# Side-chain swaps in a nanobody against a tyrosine–tRNA ligase C-terminal domain

This site poses a mixed chemical problem: hydrophobic side chains on strands and loops lie among charged groups, so a binder must cover nonpolar surface without burying an unpaired charge. The target is a tyrosine–tRNA ligase SYY-like C-terminal domain-containing protein from Bacteroidota, and the binder is a 112-residue nanobody. All structures and binding outcomes here are computed predictions, not assay measurements.

Target sequence: MNIEERDLLDIFEGVPQFDIAKSDLEPGIQIIDLLAQKSKVFQSNGEARRMLQSNAVSINKLKVTADKVLKLDDLIKGKYILVQKGKKNYFLLKVV

Starting nanobody: EVQLVESGGGLVQAGGSLRLSCVASGITDDLDIMAWYRQPPGNERDWVATIFMGLPFYADSVKGRFTVSRDNAKNTLYLQMNSLEPEDTATYYCWDFENKIWGQGTLVTVSS

Numbering runs sequentially along each chain and follows no antibody scheme. Every swap is in the nanobody's binding loops (CDR1 to CDR3), and each mutant is made from and compared with the running best. Initially this is the starting design, which the model cannot place reliably on the target.

(1) Binding-wise, the Met53→Leu, Leu55→Ile, Glu98→Asp mutant is predicted to be improved. A defined complex now emerges. In CDR2, Leu53 rests against target Asn60, Lys61, Ile76 and Leu82, with a backbone hydrogen bond to Lys61, while Ile55 meets target Lys61 and Tyr90. In CDR3, Asp98 forms a salt bridge with target Lys77. Nonpolar fit and charge pairing may both contribute, and all three swaps carry forward.

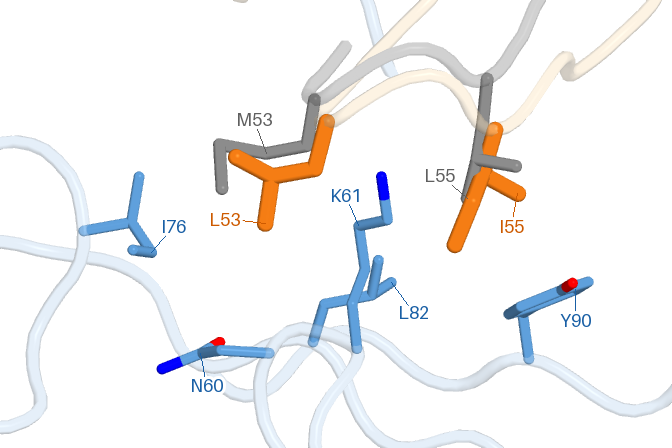
Met53→Leu and Leu55→Ile beside target Asn60, Lys61, Ile76, Leu82 and Tyr90, with old side chains gray, new ones orange and target residues blue. Throughout, dashed lines are the polar contacts of just the one model drawn; the text follows the consensus of the predictions, so the two can differ.

(2) Asp32→Tyr with Phe57→Leu makes predicted binding much weaker. In the running best, Asp32 of CDR1 pairs with target Lys77, and Phe57 of CDR2 lies against target Val15 and Tyr90. The mutant has no reliable placement, which could reflect the lost charge, the lost ring at 57, or both.

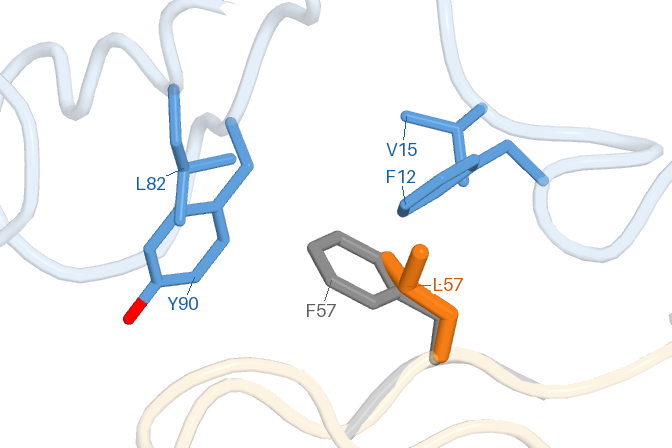
Phe57→Leu overlaid on the earlier pose, with target Phe12, Val15, Leu82 and Tyr90.

(3) Given Leu53→Ile and Phe57→Trp, the model expects greatly diminished binding. No clear complex survives, although both side chains remain hydrophobic. Isoleucine branches closer to the backbone where Leu53 meets target Ile76 and Leu82, and tryptophan needs more room beside target Val15 and Tyr90, suggesting that shape matters here.

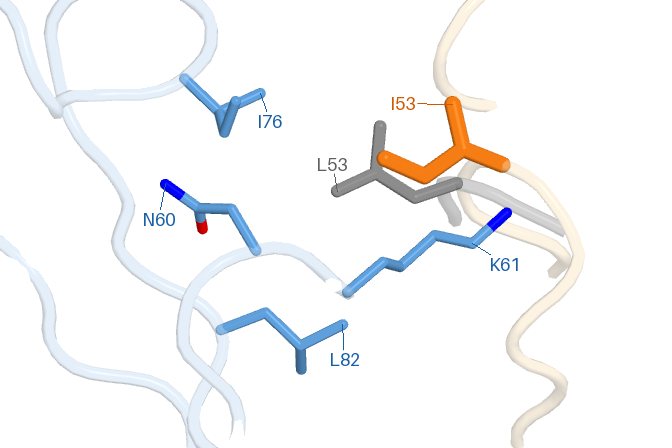
Leu53→Ile overlaid on the earlier pose, with target Asn60, Lys61, Ile76 and Leu82.

(4) Against the target, Phe52→Gly with Trp95→Thr makes for a far worse predicted binder. Phe52 of CDR2 ordinarily sits among target Phe12, Ile76, Leu82 and Leu92, while Trp95 of CDR3 covers target Ile11. Removing both rings strips away much nonpolar surface, plausibly explaining why the model cannot position this mutant.

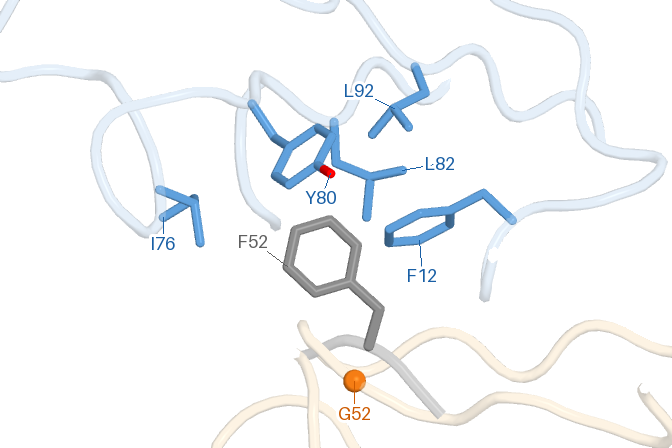
Phe52→Gly overlaid on the earlier pose, with target Phe12, Ile76, Tyr80, Leu82 and Leu92.

(5) For Leu53→Asp with Asp98→Glu, the computed verdict is probably a much worse binder. The binding mode becomes uncertain. Aspartate would bring a charge to target Ile76 and Leu82, where shedding water is costly, and the longer glutamate may pair less well with target Lys77.

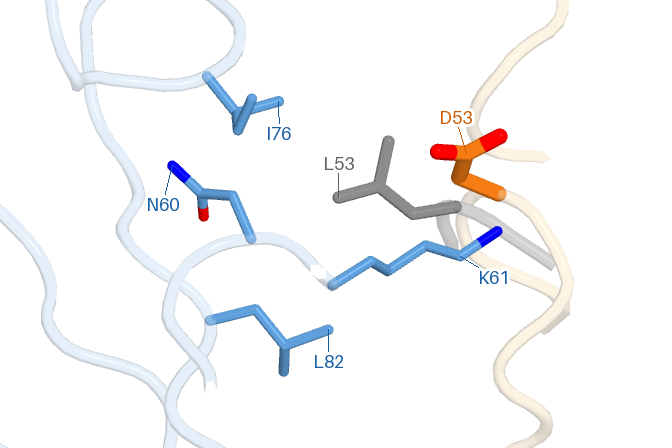
Leu53→Asp overlaid on the earlier pose, with target Asn60, Lys61, Ile76 and Leu82.

(6) In predicted binding, the Ile33→Leu, Gly54→Ala mutant is severely impaired. Ile33 only grazes target Ile11, Phe12 and Lys77, as Gly54 does target Lys61, so the contacts do not explain the loss of a defined complex. Loop shape may be involved, since glycine permits backbone angles that alanine disfavors.

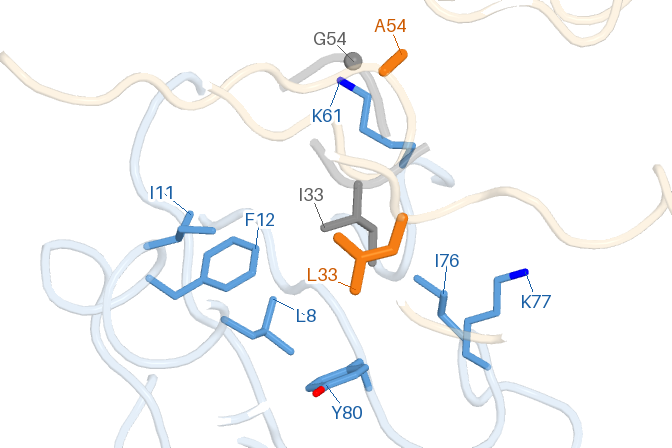
Ile33→Leu and Gly54→Ala, with target Ile11, Phe12, Lys61 and Lys77.

(7) Asp30→Ile with Phe97→Tyr makes predicted binding stronger. Whereas Phe97 leans on target Lys77, Tyr97 also reaches target Ile11 and Tyr80. Position 30 gives up a glancing contact with target Lys77 and finds no lasting partner. Elsewhere, nanobody Ala35 and Thr50 settle against target Ile11 and Phe12, respectively. The broader CDR3 contact is a plausible cause, though an indirect effect of Ile30 remains possible. Both swaps join the running best.

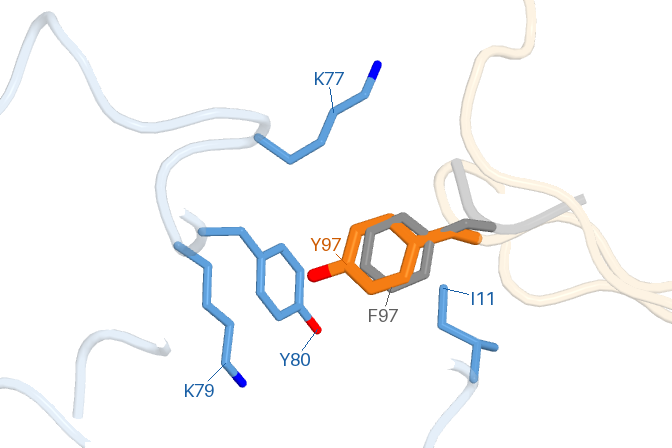
Phe97→Tyr, with target Ile11, Lys77, Lys79 and Tyr80.

(8) Given Ala35→Lys and Phe52→Gly, the model expects sharply diminished binding. It finds no dependable arrangement. A long, charged lysine probably fits poorly where Ala35 adjoins target Ile11, and glycine again leaves nothing to fill the hydrophobic cluster around target Phe12.

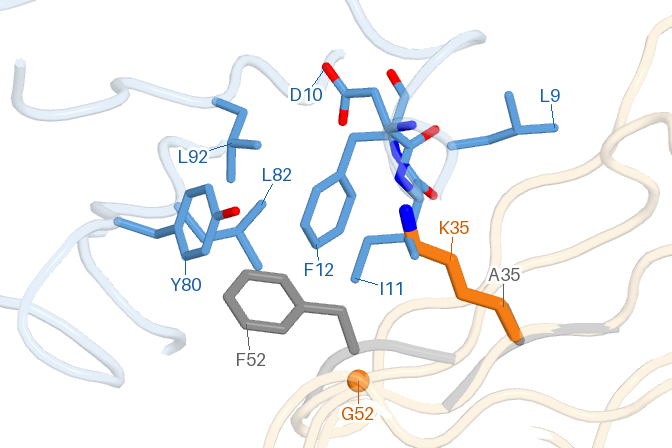
Phe52→Gly and Ala35→Lys overlaid on the earlier pose, with target Ile11, Phe12, Leu82 and Leu92.

(9) Thr50→Gln with Phe52→Thr makes for a far worse binder in the model. Thr50 touches target Phe12 and hydrogen-bonds to the backbone of target Ile11. Glutamine may be too long for that spot, and threonine too small and polar to replace the neighboring Phe52 ring. The mutant's placement is unresolved.

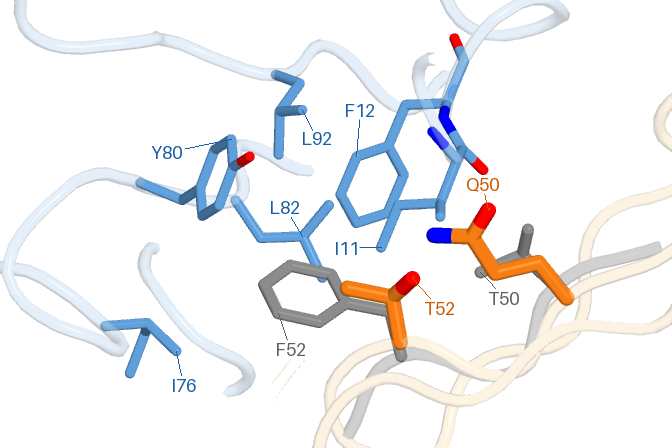
Phe52→Thr and Thr50→Gln overlaid on the earlier pose, with target Ile11, Phe12, Ile76, Leu82 and Leu92.

(10) For Phe52→Tyr with Phe57→Met, the prediction points to a much worse binder. No convincing complex forms. Tyrosine keeps the ring at 52 but may bury a hydroxyl among the target's nonpolar residues, while methionine replaces the flat face against target Val15 and Tyr90 with a flexible chain.

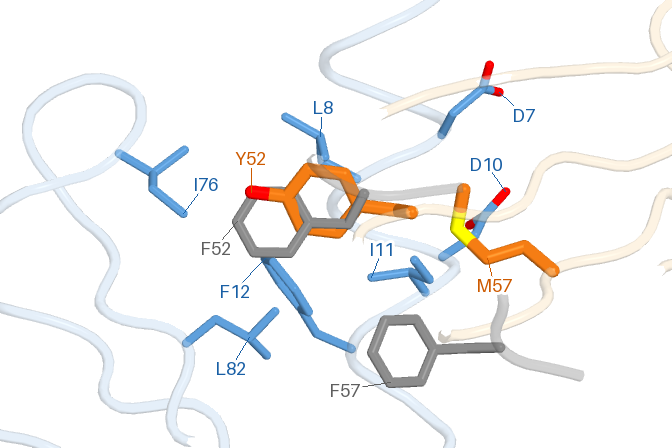
Phe52→Tyr and Phe57→Met, with target Ile11, Phe12, Ile76 and Leu82.

(11) Binding-wise, the Asp32→Glu, Phe52→Tyr, Phe57→Tyr mutant is predicted to be heavily impaired. Each swap is conservative, yet the docking becomes unreliable. The acid paired with target Lys77 lengthens, and the rings facing target Phe12 and Val15 gain hydroxyls. Tyr52 is shared with mutant 10, making it a suspect without isolating it.

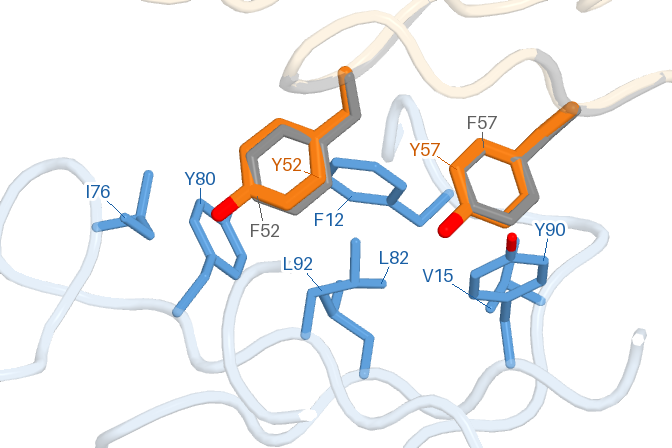
Phe52→Tyr and Phe57→Tyr overlaid on the earlier pose, with target Phe12, Val15, Leu82 and Tyr90.

(12) Together, Phe52→Leu, Leu53→Arg and Tyr97→Gln make modelled binding far weaker. The mutant has no settled orientation. It lacks the rings that meet target Phe12 and Tyr80, and it would put a positive charge where Leu53 touches target Lys61 and Ile76. Any of these could be responsible.

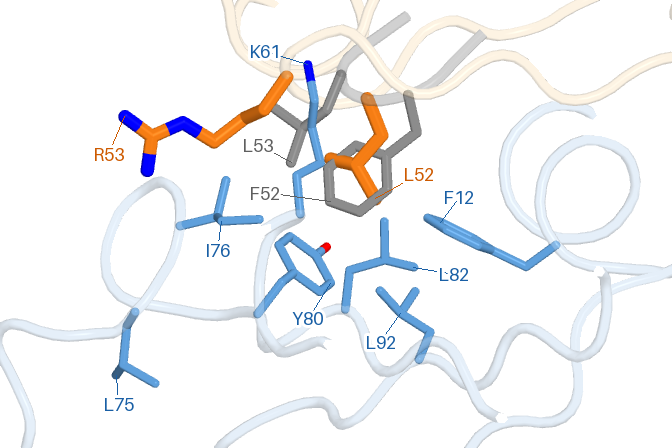
Phe52→Leu and Leu53→Arg, with target Phe12, Lys61, Ile76, Leu82 and Leu92.

(13) Given Leu31→Thr and Thr50→Leu, the model expects greatly improved binding. Position 50 trades its hydrogen bond to the target backbone for nonpolar contact with target Ile11 as well as Phe12. Nanobody Trp95 gains contact with target Leu9, while Asp32 loses its salt bridge to target Lys77. Position 31 has no persistent contact before or after, so hydrophobic coverage by Leu50 is the likelier, though unproven, explanation. Both swaps carry forward.

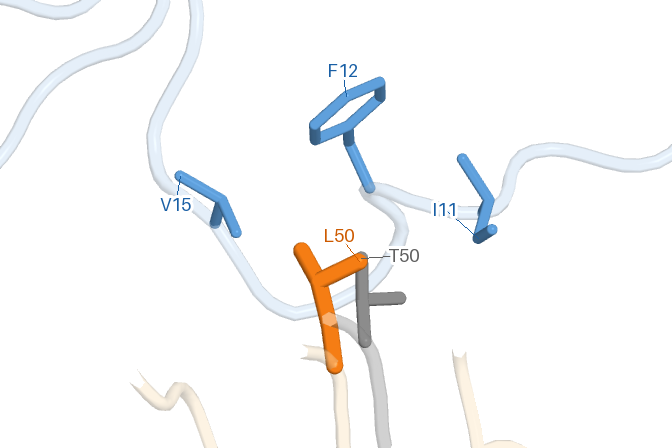
Thr50→Leu, with target Ile11, Phe12 and Val15.

(14) Against the target, Ile30→Asp with Leu50→Thr makes for a much worse predicted binder. The Thr50 hydrogen bond and Asp32 salt bridge return, and position 30 still has no regular partner. Nanobody Ile33 shifts from target Lys77 to Tyr80, Ala35 leaves target Ile11, and Trp95 leaves target Leu9. The restored polar bonds apparently do not repay the lost nonpolar contact.

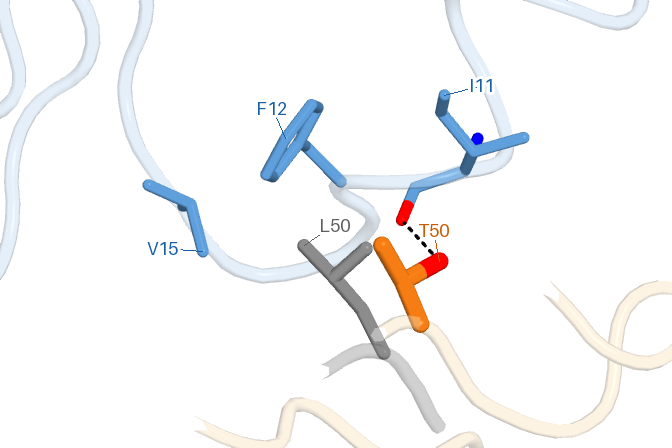
Leu50→Thr, with target Ile11, Phe12 and Val15.

(15) For Asp32→Gln, Leu50→Thr and Tyr97→Phe, the computed verdict is probably a far worse binder. Gln32, like Asp32, only brushes target Lys77. Phe97 stays against target Ile11 and Tyr80 but loses Lys77 and the hydrogen bond that Tyr97 now makes to Tyr80. Thr50 regains its hydrogen bond, and Thr31 adds one to target Lys77, but nanobody Ile33, Ala35 and Trp95 change as in mutant 14. Positions 50 and 97 may both contribute.

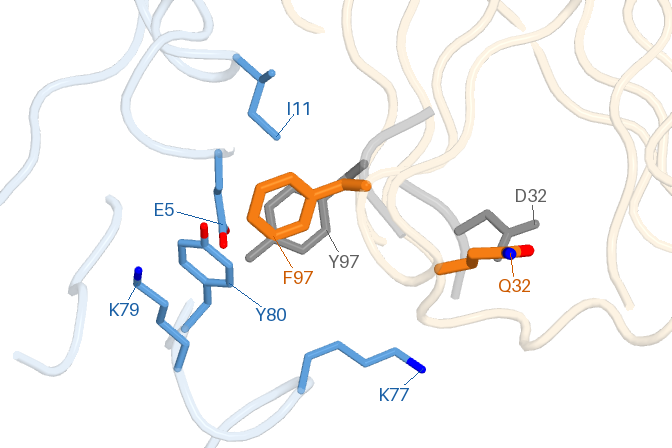
Tyr97→Phe and Asp32→Gln, with target Glu5, Ile11, Lys77, Lys79 and Tyr80.

(16) In predicted binding, the Asp32→Gln, Tyr97→Phe mutant is strongly impaired. This pair is thus costly even with Leu50 present. Phe97 keeps only target Ile11, and Gln32 remains marginal. Nanobody Ile33, Ala35 and Tyr37 part from target Lys77, Ile11 and Leu9, respectively, although Thr31 again bonds to target Lys77. The missing tyrosine hydroxyl is a likely cause, but the lost charge at 32 cannot be excluded.

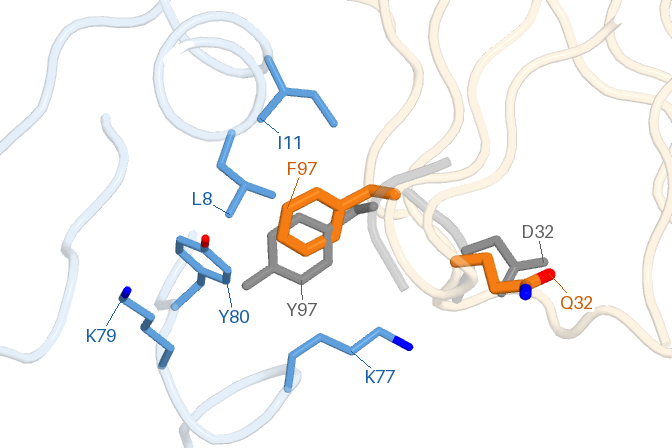
Tyr97→Phe and Asp32→Gln, with target Leu8, Ile11, Lys77, Lys79 and Tyr80.

(17) Phe57→Tyr with Tyr97→His makes computed binding much weaker. The complex is no longer well defined. An added hydroxyl may disturb the fit against target Val15 and Tyr90, and the smaller histidine may not span target Ile11, Lys77 and Tyr80 as tyrosine does.

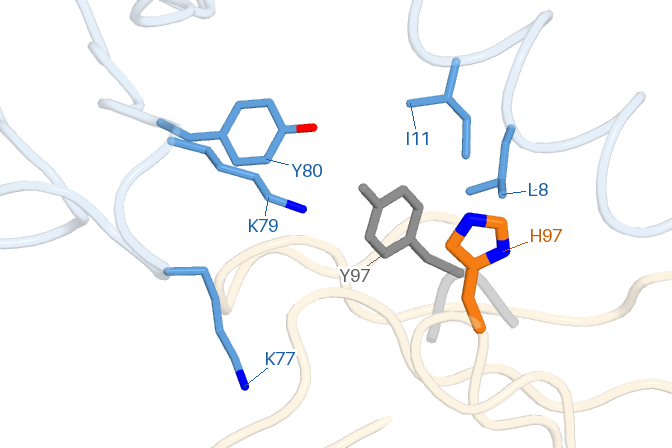
Tyr97→His, with target Leu8, Ile11, Lys77, Lys79 and Tyr80.

(18) Given Leu50→Ile and Leu53→Phe, the model expects greatly diminished binding. It offers no trustworthy placement. Altered branching may spoil the fit to target Ile11 and Phe12, or the ring may crowd target Asn60, Lys61 and Leu82, which accommodate Leu53.

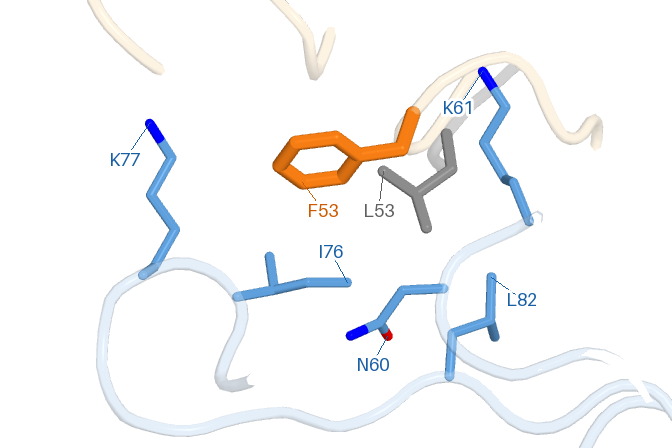
Leu53→Phe, with target Asn60, Lys61, Ile76, Lys77 and Leu82.

The best design overall is mutant 13, carrying Asp30→Ile, Leu31→Thr, Thr50→Leu, Met53→Leu, Leu55→Ile, Phe97→Tyr and Glu98→Asp. It is predicted to bind far better than the start, with moderate confidence in its interface.

Final nanobody: EVQLVESGGGLVQAGGSLRLSCVASGITDITDIMAWYRQPPGNERDWVALIFLGIPFYADSVKGRFTVSRDNAKNTLYLQMNSLEPEDTATYYCWDYDNKIWGQGTLVTVSS

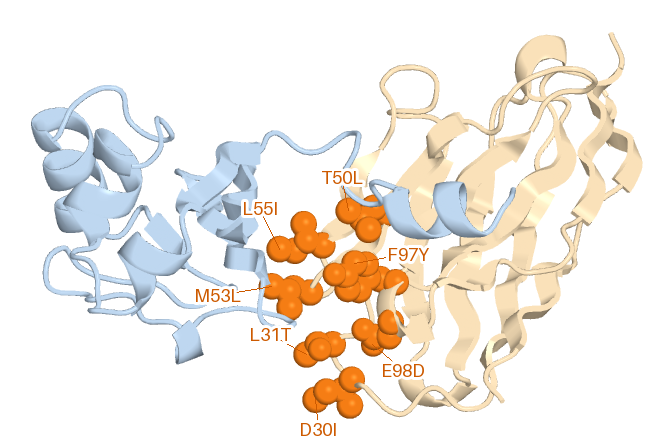
The final complex, with the target pale blue, the nanobody pale orange and side chains that differ from the start as orange spheres.

The predictions favor a closely fitted hydrophobic CDR2: Leu50 against target Ile11 and Phe12; Phe52 among target Phe12, Ile76, Leu82 and Leu92; Leu53 and Ile55 along target Lys61; and Phe57 against target Val15 and Tyr90. In CDR3, they favor Trp95 over target Arg6, Leu9 and Ile11, a tyrosine at 97 that hydrogen-bonds to target Tyr80, and a short acid at 98 for target Lys77. Nanobody Ile33 and a small Ala35 help enclose target Ile11, while framework Tyr37, Arg45, Trp47 and Trp102 line the target's N-terminal segment.

Because the swaps come in groups, these individual preferences remain inferences. The predictions disfavor mutants that put charge at 35 or 53, shrink the side chain at 52 or 95, or restore polar bonds at the expense of nonpolar coverage. Even close substitutes for Phe52, Leu53, Phe57 and Tyr97 appear best avoided.